User: The target is a toxin from Nitrospirota, or possibly one domain of it: MVVNWDNDKNLQLKKERDITFEQVLIAIETGGLLDILDHPSKEGYPDQVVFLVRVNDYVYAVPTVIKKEEFFLKTIYPSRKYTDLYLPGNRRKKYED

The starting binder is an antibody Fv: VH: QVQLVQSGAEVKKPGSSVKVSCKASGGSSDDNVISWVRQAPGQGLEWMGSIDRVFGVTNYAQKFQGRVTITADESTSTAYMELSSLRSEDTAVYYCAREEDFSLAHWGQGTLVTVSS VL: DIQMTQSPSSVSASVGDRVTITCRASQGINKGLNWYQQKPGKAPKLLIYAADSLQSGVPSRFSGSGSGTDFTLTISSLQPEDFATYYCQQSKYGPTFGQGTKVEIK

This is the structural model for those sequences.
Amino acid sequence: MVVNWDNDKNLQLKKERDITFEQVLIAIETGGLLDILDHPSKEGYPDQVVFLVRVNDYVYAVPTVIKKEEFFLKTIYPSRKYTDLYLPGNRRKKYED
Amino acid sequence: QVQLVQSGAEVKKPGSSVKVSCKASGGSSDDNVISWVRQAPGQGLEWMGSIDRVFGVTNYAQKFQGRVTITADESTSTAYMELSSLRSEDTAVYYCAREEDFSLAHWGQGTLVTVSS
Amino acid sequence: DIQMTQSPSSVSASVGDRVTITCRASQGINKGLNWYQQKPGKAPKLLIYAADSLQSGVPSRFSGSGSGTDFTLTISSLQPEDFATYYCQQSKYGPTFGQGTKVEIK
Repeated sequence: MVVNWDNDKNLQLKKERDITFEQVLIAIETGGLLDILDHPSKEGYPDQVVFLVRVNDYVYAVPTVIKKEEFFLKTIYPSRKYTDLYLPGNRRKKYED
Repeated sequence: QVQLVQSGAEVKKPGSSVKVSCKASGGSSDDNVISWVRQAPGQGLEWMGSIDRVFGVTNYAQKFQGRVTITADESTSTAYMELSSLRSEDTAVYYCAREEDFSLAHWGQGTLVTVSS
Repeated sequence: DIQMTQSPSSVSASVGDRVTITCRASQGINKGLNWYQQKPGKAPKLLIYAADSLQSGVPSRFSGSGSGTDFTLTISSLQPEDFATYYCQQSKYGPTFGQGTKVEIK
């Protein structure tokens, strides 16, 4: 299994969202993968999934393209919905800020 | 180049729903996110939510959670925002905007929605 | 949500003046901060992204700086077309805008 991403996107994510694909990968490997969501239109996009990943105190949605032996991570979206769902204690802290 | 064309102005009664469309043309296929931002008369900008048109990932502002639904039809390159249970304070111009490098680089012309009894 | 607080609420200035607008985030956002200009009756226009990167087609008299929680938009020499309302917006989490700063003719 190979996990890949665009290096320029990763630098932009670090700069603008303070999150990286390396952090996502580490979180997946250390028990932070919470769920894998299928694309809403499965028939048109069977190899596209969204990983829900806990990194520290927040949950991220990670659009991913799956090809044979490769997971290609496209980007990282912070998800308030899934943070509230999986980490309700942390919601009070984030919500009050 | 990149163009976002929104549906026309609407006048609605309290308690009803409105659905605004936003058709995108041009631009890069790598820019998948459409956001909706509203602005009440004389007020600031207020982000409502967004959708990644390819992966179907949505995100909503807490204020609108439960009242807003954002969808996309990839075959027509159109995003939709539906706001339900309308109140007079929902009177605003509703903008769609296309994200580029984590910023709202391209904006539609805006759609005035007036809620009055 | 991350709250964004702009200062000042309005600025009265003359053509040629240096104008500085500040924006403060309620928690650290690294460089995930954008600036927009809006004129009456028009959609907002992106000026600065990633705190300090100038959007294509925006005049070089506009500049941004900052990281973490404190950010600044500077107009080095105000022009007649710069009288507008300016908004900051964070991009680290679900986007939120500052309340706006109106730049008016003195």

Where do they meet?

Expert: All structures and binding effects here are computed predictions, not measurements. Numbering runs sequentially along each chain, not by an antibody scheme, and residues without a heavy or light label are the target's.

Heavy CDR2 covers a largely nonpolar patch around Val50, Pro63 and Tyr77. Heavy CDR3 and the light loops meet a charged stretch from Gln12 to Asp18, while light CDR3 also reaches Tyr58 and Pro78.

User: Is light Tyr93Phe predicted to be an improvement or a regression?

Expert: Neither; it performs on par with the start. Either ring rests against Tyr58 and Pro78, suggesting the hydroxyl is dispensable.

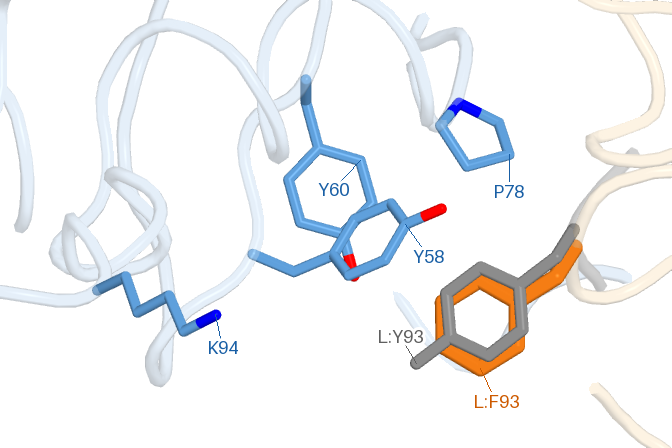
Light Tyr93Phe near target Tyr58 and Pro78, with the old side chain gray, the new one orange and target residues blue. Throughout, dashed lines are the polar contacts of just the one model drawn; a bond that most other predictions lack is treated as absent in the text.

User: What is the expected outcome of heavy Asp52Asn + light Ser53Trp?

Expert: Probably greatly diminished binding. Heavy Asp52 hydrogen-bonds to Tyr77, and light Ser53 only grazes Lys15. The mutant cannot be placed reliably, so its contacts offer no explanation.

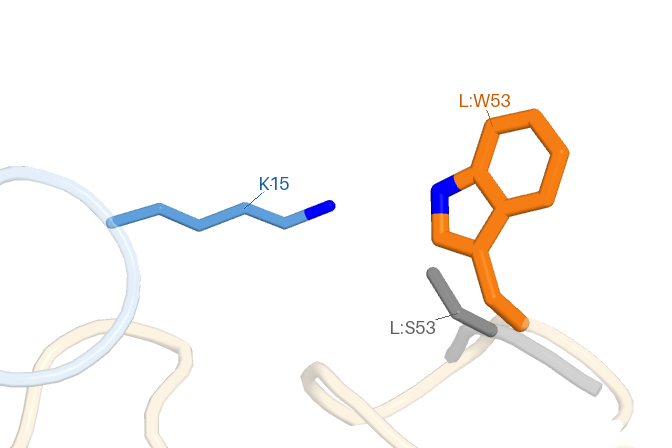
Light Ser53Trp near target Lys15, overlaid on the earlier pose.

User: What's heavy Gly56Trp likely to do to binding?

Expert: Likely nothing. Glycine skims His39 and Pro40, whereas tryptophan leans on Pro40, apparently without net benefit.

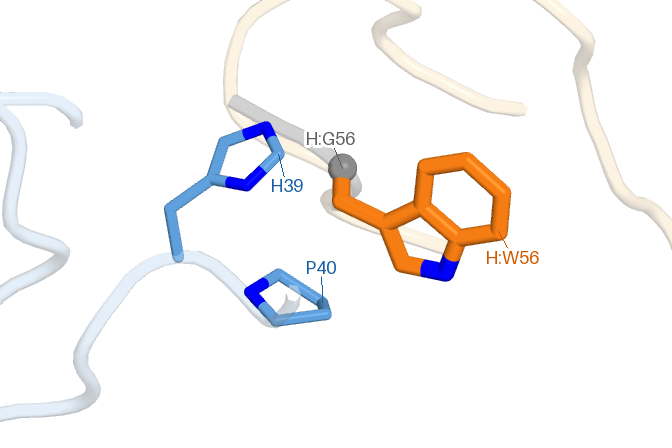
Heavy Gly56Trp beside target His39 and Pro40.

User: Should heavy Phe102Leu + light Lys92Ile bind worse than the running best?

Expert: Yes, it is predicted to bind far worse. Heavy Phe102 lies against Gln12, Leu13, Glu16 and Arg17, and light Lys92 pairs with Asp18. Losing the broad ring or the charge could matter, but the mutant's placement is too uncertain to tell.

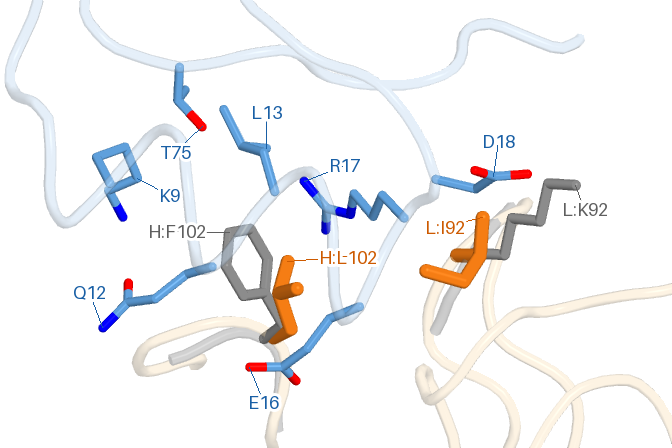
Heavy Phe102Leu + light Lys92Ile near target Leu13, Arg17 and Asp18, overlaid on the earlier pose.

User: Is heavy Thr58Ile + light Asn34Arg an expected improvement or regression?

Expert: An improvement in predicted binding, making this the running best. Heavy 58 has no consistent target contact either way, light 34 stays at the fringe of Glu16, and light Asp52 loses its salt bridge to Lys15. Arginine may complement Glu16's negative charge, but the contacts don't establish which mutation helps.

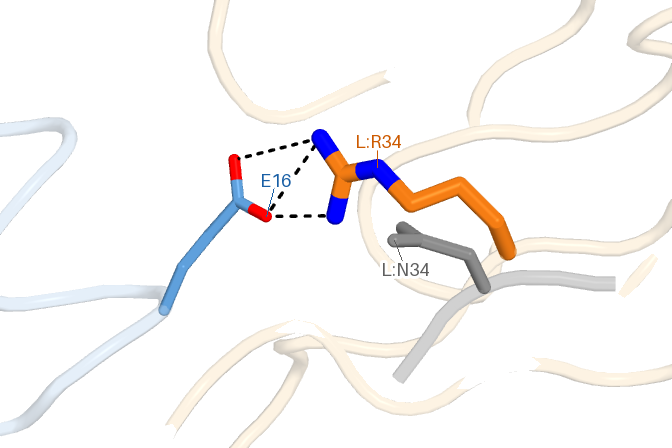
Light Asn34Arg near target Glu16.

User: What outcome is expected for heavy Phe55Tyr + light Asp52Ile?

Expert: Probably much weaker binding. In CDR2, heavy Phe55 nestles against Gln48, Val50 and Pro63; tyrosine trades Val50 for Lys74. Light 52 makes no lasting contact before or after. A hydroxyl may suit this greasy patch poorly, though the pairing leaves that uncertain.

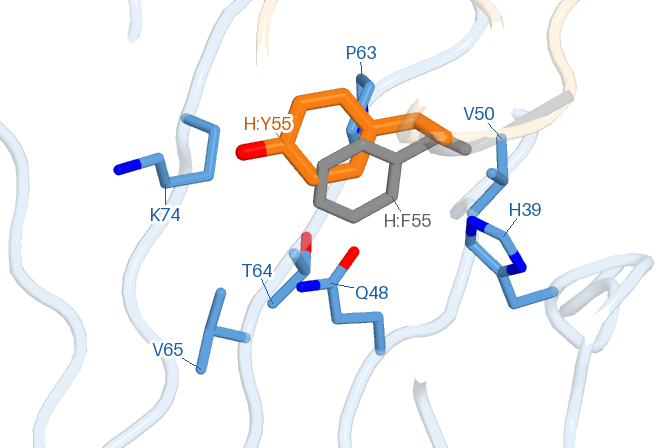
Heavy Phe55Tyr among target Gln48, Val50, Pro63 and Lys74.

User: What's heavy Phe55Tyr + heavy Phe102Tyr likely to do?

Expert: Likely diminish binding sharply. Both rings keep their neighbors, heavy Tyr55 adds His39, and heavy Tyr102 hydrogen-bonds to Lys9, although light Lys92 leaves Arg17. Heavy Phe55Tyr is common to two large setbacks, perhaps because burying a hydroxyl is costly, but it is never tested alone.

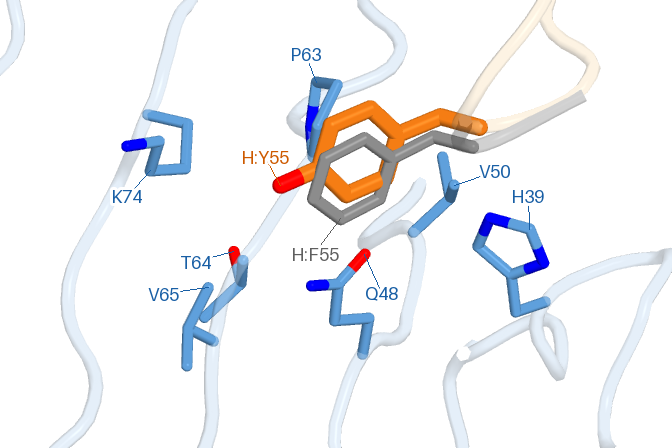
Heavy Phe55Tyr among target His39, Gln48, Val50 and Pro63.

User: Should light Arg34Glu bind worse than the running best?

Expert: Yes, far worse in the prediction. Replacing arginine puts a negative charge close to Glu16, and the binder shifts position. Repulsion is the likely cause.

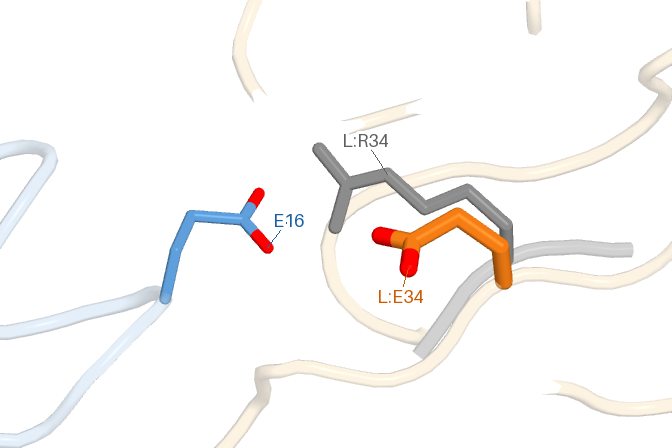
Light Arg34Glu near target Glu16.

User: Is light Gly94Phe modelled as an improvement or a regression?

Expert: An improvement, and it becomes the running best. Glycine has no persistent contact, while phenylalanine extends from CDR3 to Pro78 and Arg80. The ring plausibly covers unused surface, since proline and arginine both stack well with aromatics.

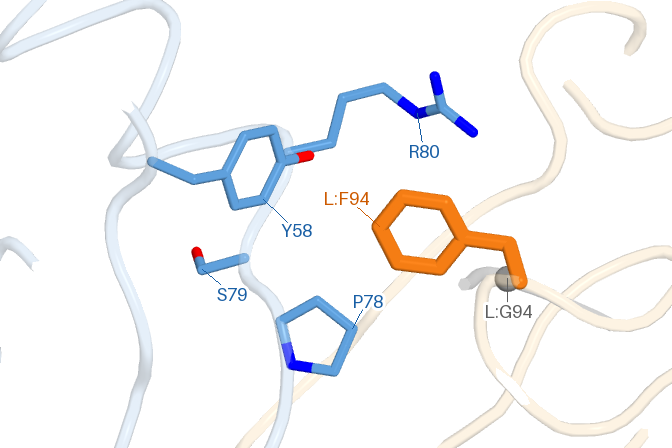
Light Gly94Phe beside target Pro78 and Arg80.

User: What is the expected outcome of heavy Gly56Val + light Tyr93Trp?

Expert: Probably improved binding, so both carry forward into the running best. Heavy Val56 reaches Pro40, where glycine had no stable contact. Light Trp93 gives up tyrosine's hydrogen bond to Tyr58 but spans Tyr58, Tyr60 and Pro78. Broader nonpolar coverage may explain the gain, though neither mutation is isolated.

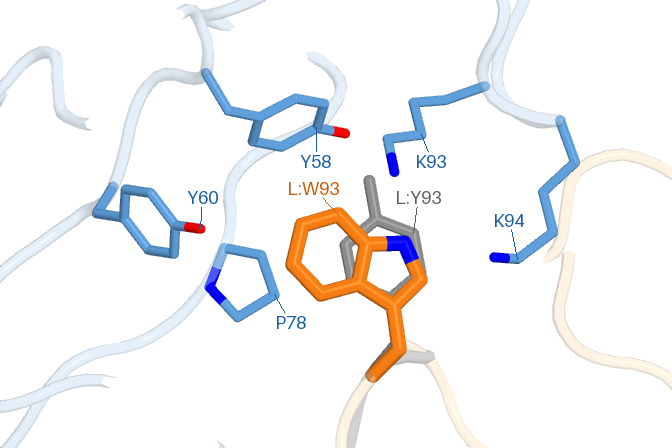
Light Tyr93Trp against target Tyr58, Tyr60 and Pro78.

User: What's heavy Asp52Gly + heavy Phe55Asn likely to do?

Expert: Likely weaken binding greatly. Glycine cannot keep the hydrogen bond to Tyr77, and asparagine abandons the ring's patch around Val50 and Pro63. The binder shifts and heavy Val57 loses Val50 and Tyr77, suggesting the loop has lost its anchoring.

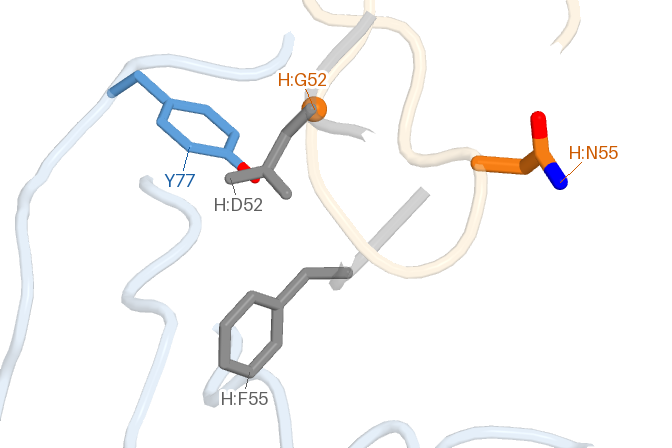
Heavy Asp52Gly + heavy Phe55Asn near target Tyr77, with the old binder overlaid on the new pose.

User: Should heavy Asp52Ser + heavy Phe55Trp bind worse than the running best?

Expert: Yes, it is predicted to be worse. Serine touches Tyr77 without the hydrogen bond, while tryptophan keeps phenylalanine's neighbors and adds Val49 and Val65. The missing bond or the extra bulk could be responsible.

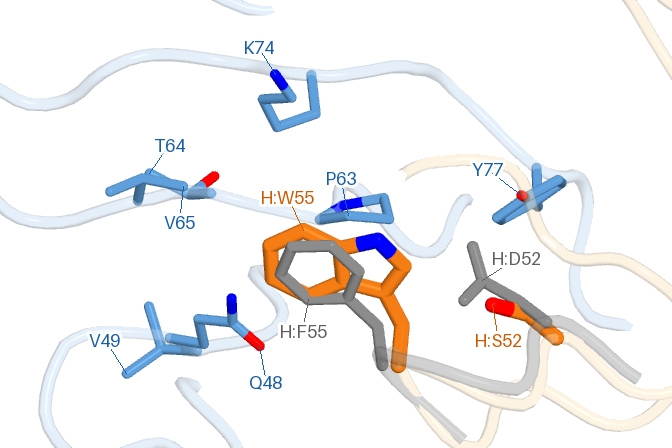
Heavy Asp52Ser + heavy Phe55Trp near target Val49, Pro63, Val65 and Tyr77.

User: Is light Gly32Thr + light Phe94Tyr a predicted improvement or regression?

Expert: A large regression. In CDR1, glycine just brushes Glu16, whereas threonine presses against Glu16, Arg17 and Asp18. Light Tyr94 loses Tyr58 but gains Ser79 and a hydrogen bond to Arg80's backbone. Light Asn30 and light Lys31 lose their bonds to the backbone of Lys14 and Lys15, so threonine may be crowding the loop, though either mutation could contribute.

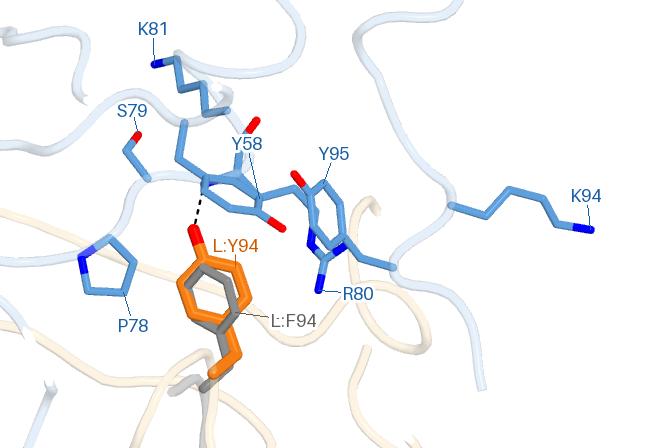
Light Phe94Tyr near target Tyr58, Pro78, Ser79 and Arg80.

User: What outcome is expected for heavy Asp101Phe + light Lys31Asn?

Expert: Probably unchanged binding. Heavy 101 exchanges a backbone hydrogen bond to Gln12 for nonpolar contact with it. Light 31 loses its backbone bond to Lys15 and hardly reaches it. These effects may be small or may cancel.

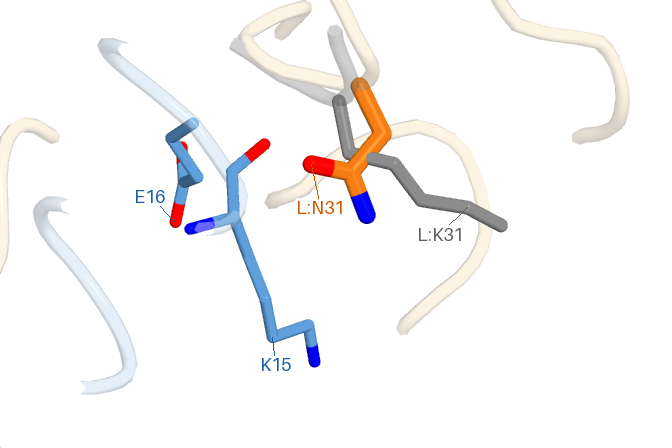
Light Lys31Asn near target Lys15 and Glu16.

User: What's light Lys92Glu + light Trp93Tyr likely to do?

Expert: Likely diminish binding. Glutamate stays against Arg17, like lysine, but brings a negative charge near Asp18. Tyrosine leaves Tyr58, Tyr60 and Pro78 for target Lys94 and Tyr95. Repulsion and lost ring contacts are both plausible causes.

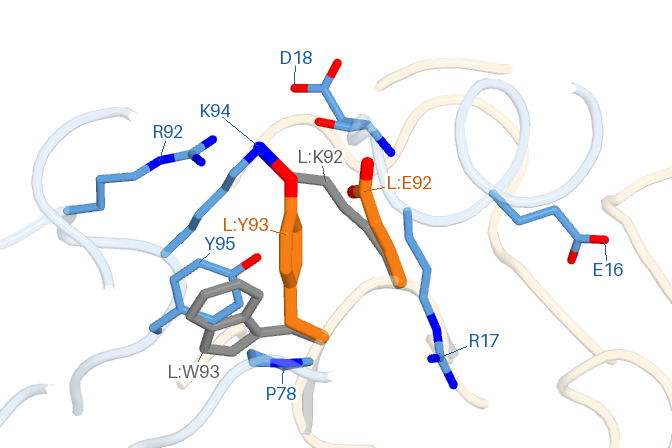
Light Lys92Glu + light Trp93Tyr near target Asp18, Pro78, Lys94 and Tyr95.

User: Which design comes out best overall?

Expert: The one carrying heavy Gly56Val + heavy Thr58Ile + light Asn34Arg + light Tyr93Trp + light Gly94Phe. It is predicted to bind far better than the start, with a confidently modelled interface in which light Arg34 forms a salt bridge to Glu16.

Its sequence is: VH: QVQLVQSGAEVKKPGSSVKVSCKASGGSSDDNVISWVRQAPGQGLEWMGSIDRVFVVINYAQKFQGRVTITADESTSTAYMELSSLRSEDTAVYYCAREEDFSLAHWGQGTLVTVSS VL: DIQMTQSPSSVSASVGDRVTITCRASQGINKGLRWYQQKPGKAPKLLIYAADSLQSGVPSRFSGSGSGTDFTLTISSLQPEDFATYYCQQSKWFPTFGQGTKVEIK

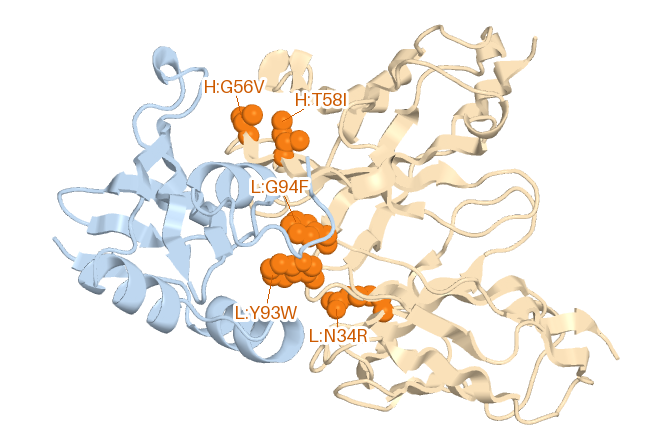
The final complex, with the target pale blue, the binder pale orange and side chains that differ from the start as orange spheres.

User: What does this target want from a binder?

Expert: The predictions favor aromatic rings around Pro78, with phenylalanine at light 94 and, less certainly, tryptophan at light 93. They favor arginine at light 34, facing Glu16.

On evidence from paired mutations, they also favor keeping heavy Asp52 bonded to Tyr77, heavy Phe55 on Val50 and Pro63, and heavy Phe102 against Leu13 and Arg17, with light Gly32 left small and light Lys92 positive.

They disfavor acidic side chains near Glu16 and possibly Asp18. Every mutant that turns an interface phenylalanine into tyrosine also fares far worse in the predictions, even when it gains a hydrogen bond.